The target is a plasmid stabilization system protein from Pseudomonas: MTRTVFTHAAIRSIDMQELHLANKVGHQAASKYFGELEDKVENRLNDHPESGQLCLQAAELGAIQYRELNYNPYRVIYSHDAASDTAVVHLVLNQAQNVRDWLVHYCLIKDLD

The starting design is a 92-residue minibinder: GLSGPGRKRLASKIAYLQTQLRHFVELIERWTEQLRNGQGDPLNYKPFVLARHEKLEAKARRLGVEAEVREEMDAVRAAARVFLAVVEAVTQ

Predicted complex (target, then binder):
Amino acid sequence: MTRTVFTHAAIRSIDMQELHLANKVGHQAASKYFGELEDKVENRLNDHPESGQLCLQAAELGAIQYRELNYNPYRVIYSHDAASDTAVVHLVLNQAQNVRDWLVHYCLIKDLD
Amino acid sequence: GLSGPGRKRLASKIAYLQTQLRHFVELIERWTEQLRNGQGDPLNYKPFVLARHEKLEAKARRLGVEAEVREEMDAVRAAARVFLAVVEAVTQ
């Protein structure tokens, strides 16, 4: 069974998405939604860490290690380190967000984790 | 009794829950400081913090791991008490 780890950036991105969603549906509903999303992601990657499709926007930047899961309207950007059998969740983005801009920013601030 | 994979799955879930709780303390403390400086959005922050706290306590109960995350949960409770006091002070 693969271990799933959420980075600081992933948790921060979830905070931002949850707060934004709460403005539309209320805080109880947003909290429940993201709690369920996080559980689904963890369970999926524990059992099937390579089931996500290639993140094409990351691949365009030469970063072919990134995969994504789609939980419309959210995209979950992760990688699987086969040597350690660890799935690392890096970001949770809304489908309208530009993944390229977030990945460049993430690479510049990665040392803060 | 838990199987080998079942024990690793539970251990992974405990570790993630501990990470969630520690990051939640960091968020609460950051928002508390913003509010002390006259910044931020206390009317939006308060229900967010309350909802997330309830969710994480419910997760610990559902997994049966309250004892394993007690220290982290106590830290959340302590940070939340300070946060709520500051919210009250700035919104009275």

Two binder helices lie against a mostly helical site edged by a strand. The target offers hydrophobic side chains such as Phe6, Ile11 and Leu19, along with the acidic Asp15, Glu18, Glu38, Asp39 and Glu42. All structures and binding changes here are computed, not measured. Each round alters the current lead, the best design so far.

## Round 1: R9F

Binder Arg9, on the first helix, rests against target Met1 and forms a salt bridge with Asp47. Does R9F help or hurt?

It is predicted to hurt, so the starting design stays. Phe9 keeps the Met1 contact but loses the bridge, and a wholly nonpolar ring may suit this polar neighborhood poorly.

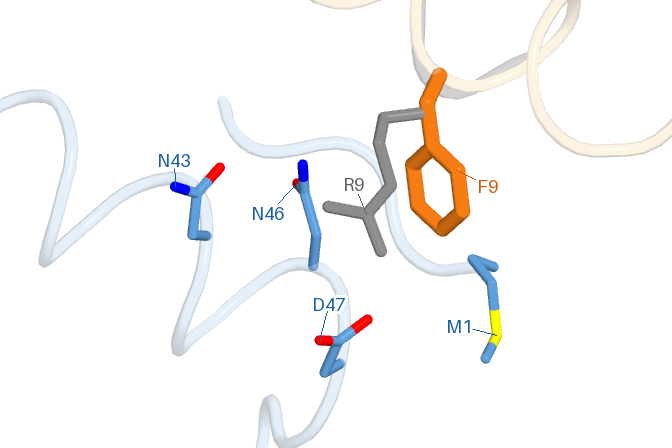
R9F with the old side chain in gray, the new one in orange, and target Met1, Asn43, Asn46 and Asp47 in blue. The close-ups each come from a single predicted structure, whose polar contacts are dashed; the text counts only contacts that most of the models share.

## Round 2: R9H+Q20F

Binder Arg9 pairs with target Asp47, while Gln20, further along the same helix, hydrogen-bonds to target Glu38. How does binding shift, if at all, with R9H+Q20F?

Predicted binding shifts upward, and this becomes the current lead. His9 only grazes target Met1 and Asn46, while Phe20 nestles against Phe6, Ile11 and Glu38. Covering that hydrophobic patch plausibly outweighs polar contacts lost on the binder's second helix, though this round cannot separate the mutations.

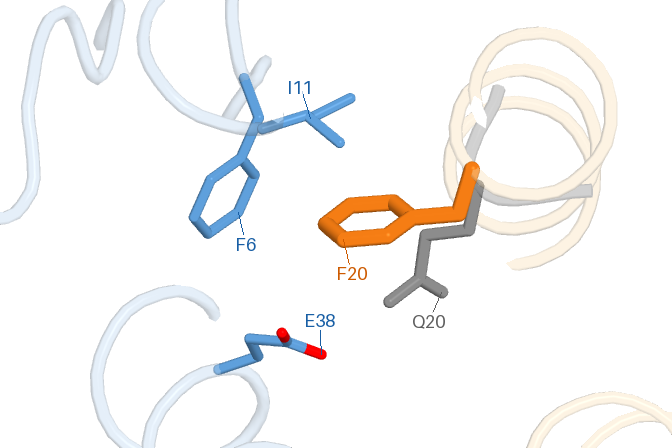
Q20F beside target Phe6, Ile11 and Glu38.

## Round 3: E26A

Binder Glu26, on the first helix, hydrogen-bonds to target His8. After E26A, how well does the binder bind?

Less well, the model predicts, so Glu26 stays. Ala26 makes no lasting contact with the target, and the missing hydrogen bond may account for the decline.

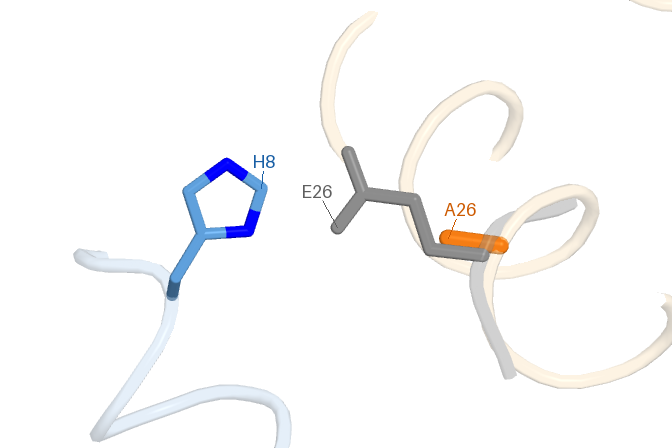
E26A beside target His8.

## Round 4: K55R

Binder Lys55, on the second helix, lies against target Gly35 and pairs with Glu38. Would K55R be worth keeping?

Yes, predicted binding improves, and the mutation joins the current lead. Arg55 keeps those contacts, adds a salt bridge to target Glu18, and hydrogen-bonds to the side chain and backbone of Ser31. Its broad guanidinium group probably reaches more partners than lysine's single amine.

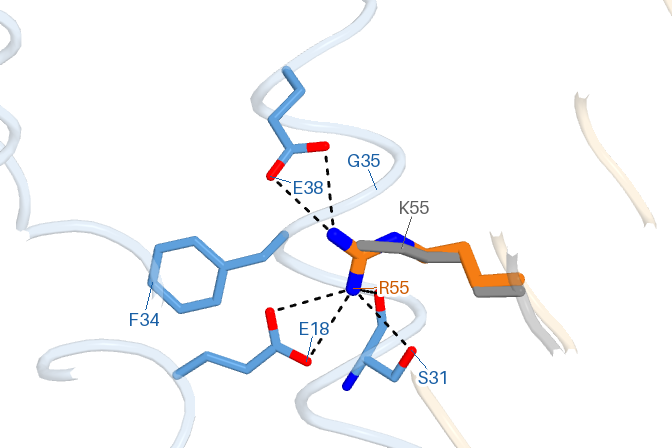
K55R among target Glu18, Ser31, Phe34, Gly35 and Glu38.

## Round 5: P47Q

Binder Pro47, on the second helix, leans on target His27. In what direction, if any, would P47Q move binding?

Computed binding stays put, and Pro47 remains. Gln47 leans on the same histidine, and its amide apparently adds nothing useful.

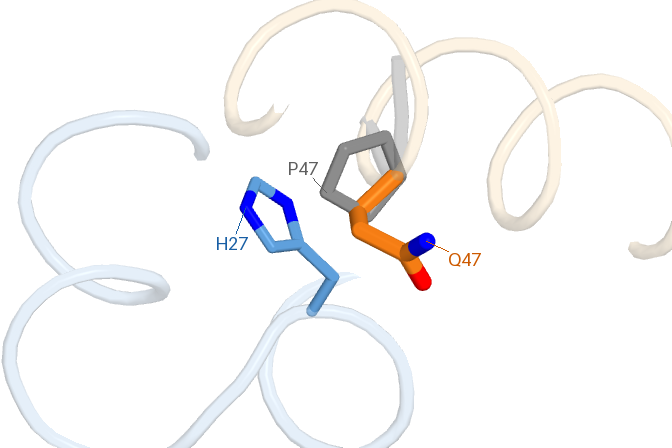
P47Q beside target His27.

## Round 6: S12F

Binder Ser12, on the first helix, touches Arg3 in the target's strand. Does S12F help or hurt?

Neither, by prediction, so Ser12 stays. Phe12 also touches Arg3, but the larger side chain finds no new partner.

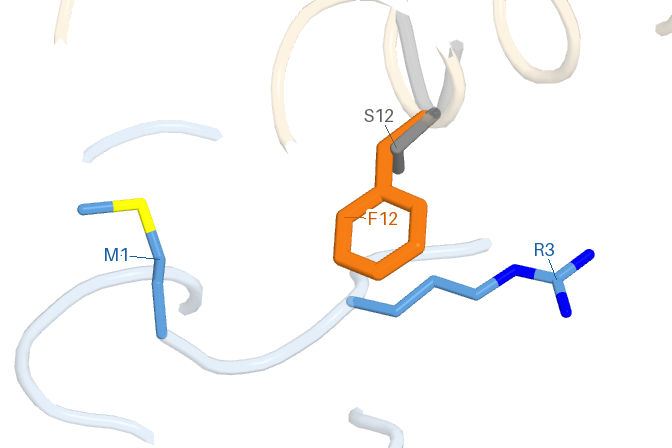
S12F near target Met1 and Arg3.

## Round 7: K13Y

Binder Lys13, on the first helix, forms a salt bridge with target Glu42. How does binding shift, if at all, with K13Y?

It hardly shifts in the model, and Lys13 is retained. Tyr13 lies against target Glu42 and hydrogen-bonds to Asn43, while nearby binder residues gain hydrogen bonds. These may roughly repay the lost charge pair.

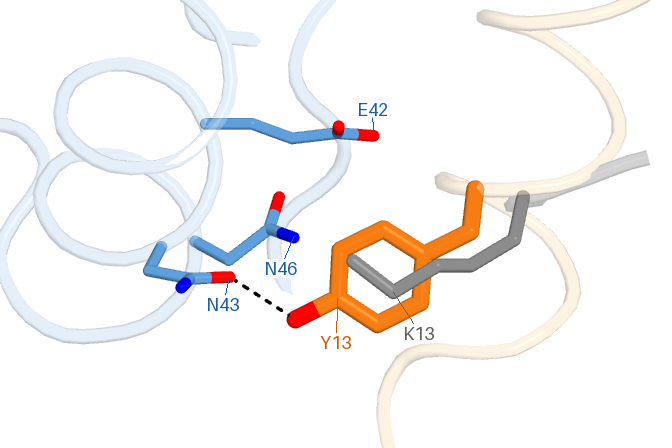
K13Y near target Glu42, Asn43 and Asn46.

## Round 8: T19V

Binder Thr19, on the first helix, just brushes target Phe6 and Ile11. After T19V, how well does the binder bind?

It is expected to bind about as well as before, so Thr19 stays. Valine is more hydrophobic but similar in size, and seems equally short of the patch.

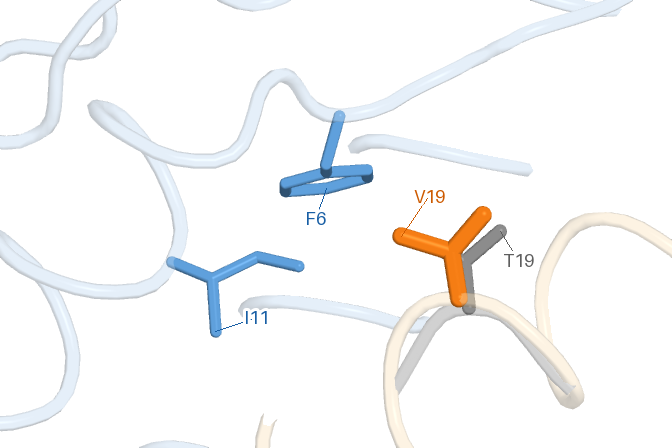
T19V near target Phe6 and Ile11.

## Round 9: N44I+F48H

On the binder's second helix, Asn44 hydrogen-bonds to target Asn23 and His27, while Phe48 sits among target Asp15, Glu18, Leu19 and His27. Would N44I+F48H be worth keeping?

No, predicted binding declines sharply, and the pair is dropped. Ile44 loses the hydrogen bonds and only skims target Leu19 and His27, while His48 retains just Glu18 and Leu19. A smaller, more polar ring probably covers this surface less well, but either mutation could contribute.

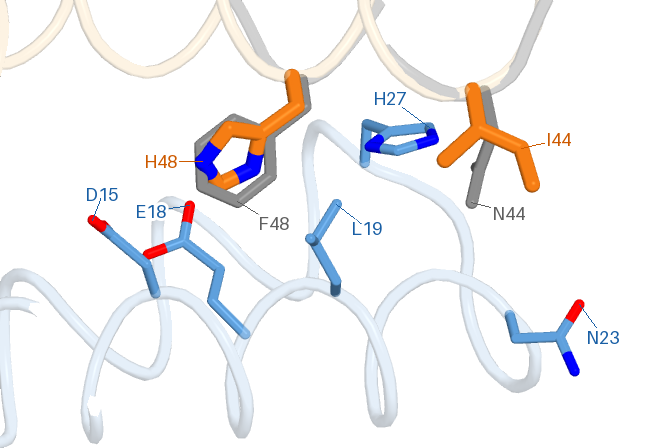
N44I+F48H with target Asp15, Glu18, Leu19, Asn23 and His27.

## Round 10: Y16L

Binder Tyr16, on the first helix, rests on target Phe6 and Glu42. In what direction, if any, would Y16L move binding?

Upward, the model predicts, and Leu16 enters the current lead. It keeps both contacts and adds target Val5. A compact aliphatic side chain may fit against the strand more comfortably than tyrosine's ring.

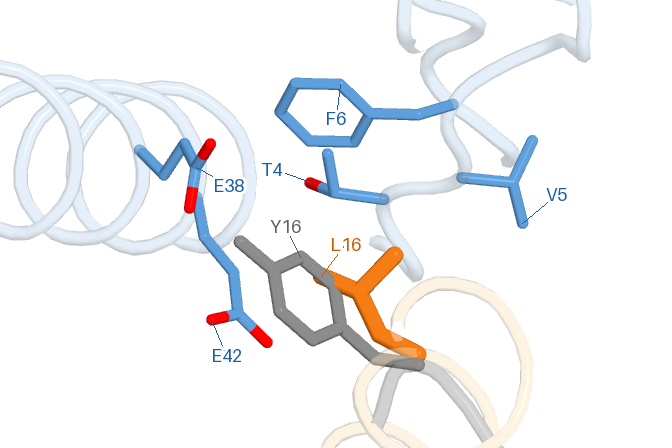
Y16L with target Thr4, Val5, Phe6, Glu38 and Glu42.

## Round 11: R55K

Binder Arg55 bridges target Glu18 and Glu38 and hydrogen-bonds to Ser31. Does the reversal R55K help or hurt?

Neither, as computed, so Arg55 stays. Lys55 keeps target Gly35 and Glu38 but gives up Glu18 and Ser31. New contacts from binder Ala51 and Glu54 around target Gln28 may compensate, suggesting that arginine's earlier advantage depends on context.

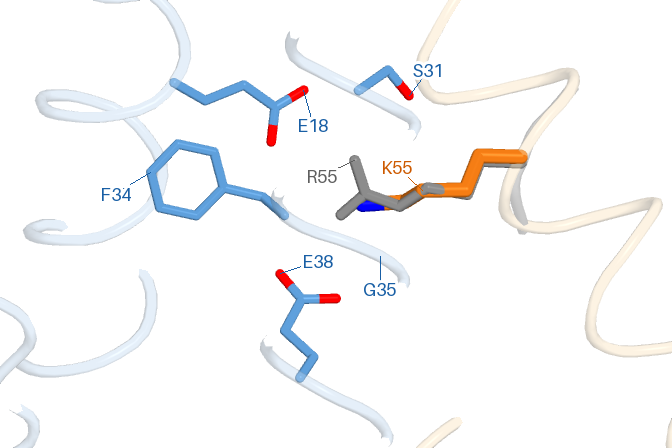
R55K among target Glu18, Ser31, Phe34, Gly35 and Glu38.

## Round 12: H9R

Binder His9 now lies against target Met1 and Asn46. How does binding shift, if at all, with H9R?

Predicted binding holds level, and His9 remains, even though Arg9 restores the salt bridge to target Asp47. That bridge therefore looks dispensable, and Q20F becomes the likelier source of the gain in round 2.

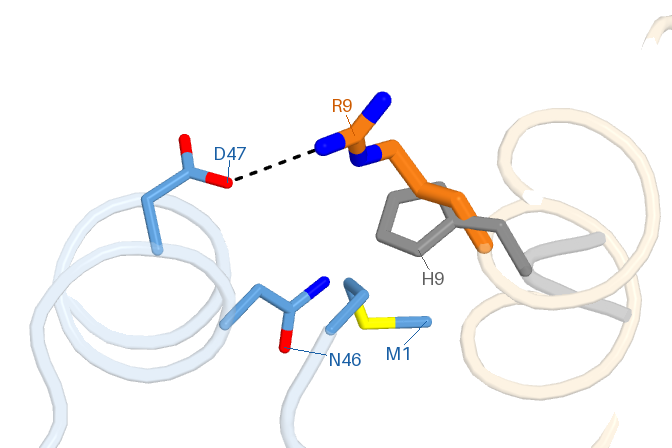
H9R near target Met1, Asn46 and Asp47.

## Round 13: F20R+F48I

Binder Phe20 contacts target Phe6, Ile11 and Glu38, and binder Phe48 contacts target Glu18, Leu19 and His27. After F20R+F48I, how well does the binder bind?

Far less well, by prediction, so neither is kept. Arg20 trades hydrophobic packing for salt bridges to target Asp15 and Glu38, while binder Arg55 loses its own bridge to Glu38. Ile48 no longer reaches target Glu18. Lost packing and competition between the arginines are plausible causes, though each mutation's share is unknown.

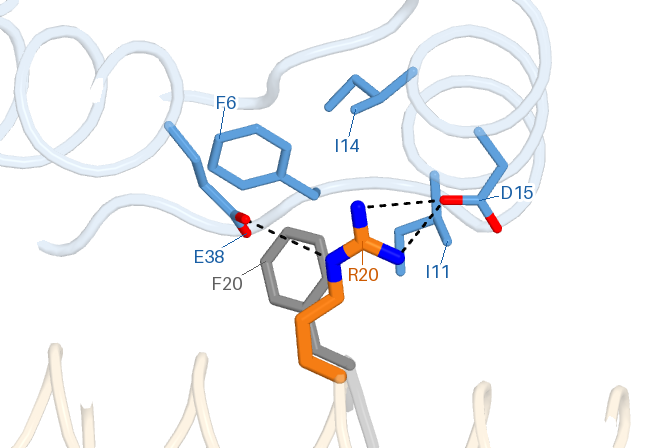
F20R among target Phe6, Ile11, Ile14, Asp15 and Glu38.

## Round 14: T19W

Binder Thr19 makes only glancing contact with target Phe6 and Ile11. Would T19W be worth keeping?

Not especially: modelled binding barely changes, and Thr19 stays. Trp19 lies against target His8 and Ile11 and hydrogen-bonds to the Phe6 backbone. The contacts do not explain why this brings no gain.

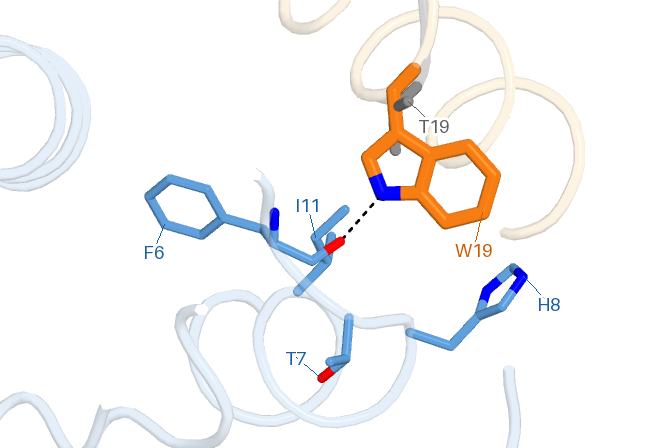
T19W with target Phe6, Thr7, His8 and Ile11.

## Round 15: F20L

Binder Phe20 spans target Phe6, Ile11 and Glu38. In what direction, if any, would F20L move binding?

Neither way, according to the model, and Phe20 remains. Leu20 keeps only the Ile11 contact, which suggests that hydrophobic character matters more here than an aromatic ring.

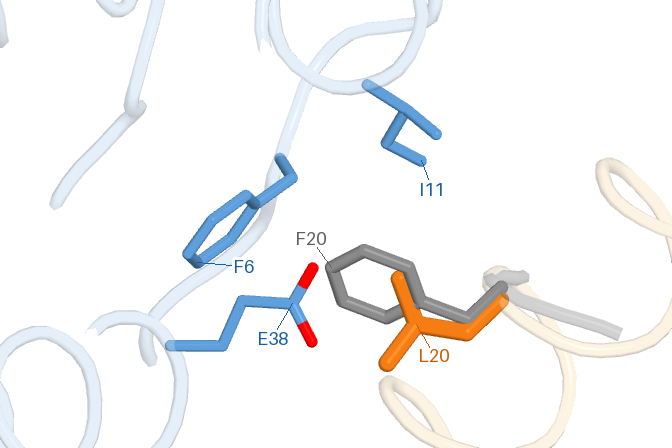
F20L beside target Phe6, Ile11 and Glu38.

## Round 16: N44T+Y45W

Binder Asn44 hydrogen-bonds to target His27, while its neighbor Tyr45 has no consistent target contact. Does N44T+Y45W help or hurt?

Neither is predicted, so the current lead stands. Thr44 only grazes target Leu19 and His27, and Trp45 finds no partner. The Asn44 hydrogen bonds seem expendable, which points toward F48H in round 9 without proving it responsible.

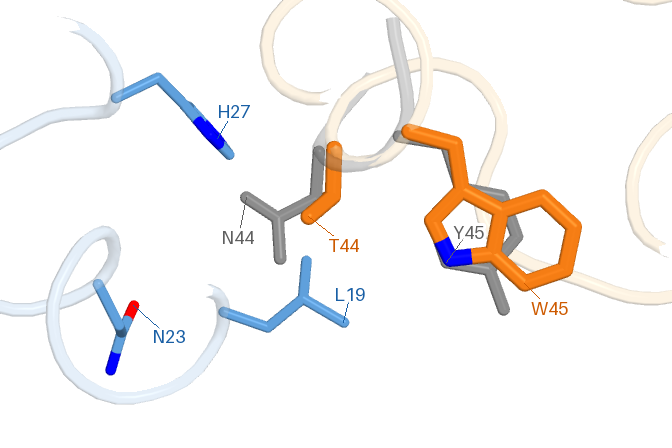
N44T+Y45W with target Leu19, Asn23 and His27.

## Round 17: H23Q

Binder His23, on the first helix, rests on target His8 and Ile11 and hydrogen-bonds to His8. How does binding shift, if at all, with H23Q?

Computed binding scarcely shifts, so His23 stays. Gln23 touches the same residues and hydrogen-bonds to the His8 backbone, apparently doing much the same job.

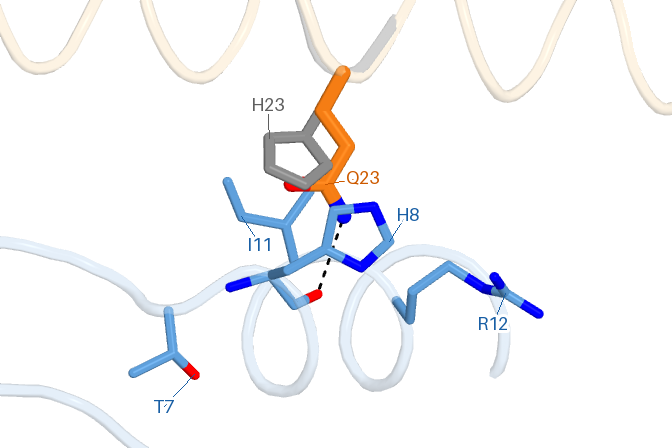
H23Q near target Thr7, His8, Ile11 and Arg12.

## Round 18: R52P

Binder Arg52, within the second helix, forms salt bridges with target Asp15 and Glu18. After R52P, how well does the binder bind?

It is predicted to bind far less well, and Arg52 is retained. The variant cannot be placed reliably on the target, so its contacts are unknown. Proline removes the charge and tends to disrupt helices, and either effect could be responsible.

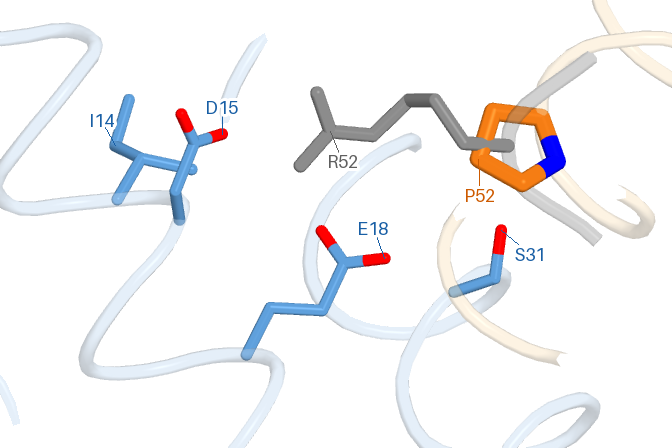
R52P laid onto the earlier design's pose, with target Ile14, Asp15, Glu18 and Ser31.

## Round 19: L16V

Binder Leu16 sits against target Val5, Phe6 and Glu42. Would L16V be worth keeping?

Not especially: predicted binding is about the same, and Leu16 stays. Val16 keeps Phe6 and Glu42 but loses Val5, so that contact alone probably does not explain leucine's advantage over tyrosine.

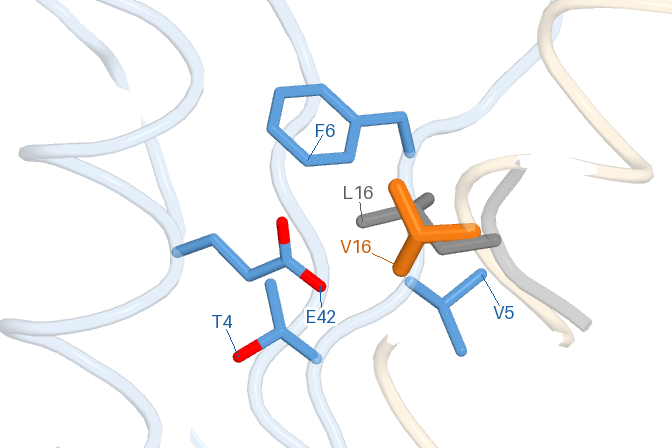
L16V with target Thr4, Val5, Phe6 and Glu42.

## What the target favors

The best design carries R9H+Y16L+Q20F+K55R and is predicted to bind far better than the start: GLSGPGRKHLASKIALLQTFLRHFVELIERWTEQLRNGQGDPLNYKPFVLARHERLEAKARRLGVEAEVREEMDAVRAAARVFLAVVEAVTQ

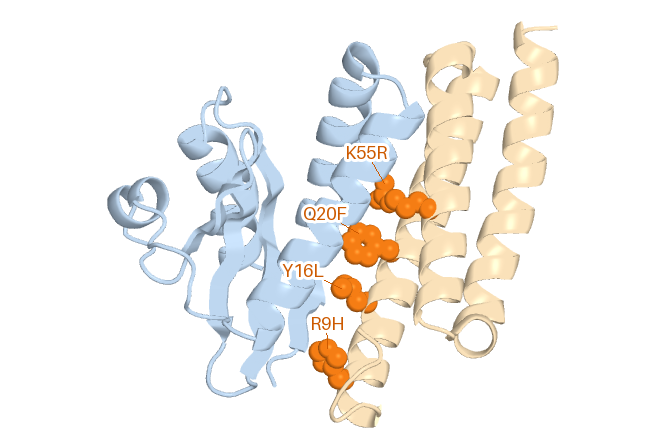
The final complex, with the target in pale blue, the binder in pale orange, and side chains that differ from the start as orange spheres.

On the binder's first helix, the predictions favor hydrophobic side chains facing target Phe6 and Ile11: leucine or valine at position 16, and phenylalanine or leucine at 20. Near target His8, they favor glutamate over alanine at 26 and accept histidine or glutamine at 23.

On the second helix, they favor positive charge facing the target's acidic residues, with Arg52 at Asp15 and Glu18, and arginine at 55 near Glu38, though lysine matches it in one setting. Binder Phe48, against target Leu19 and His27, looks worth preserving, although it is never changed alone.

The substitutions tried at binder positions 12, 13, 19 and 47 bring no predicted gain. The predictions argue against phenylalanine at 9, alanine at 26 and, more strongly, proline at 52 and the pairs N44I+F48H and F20R+F48I.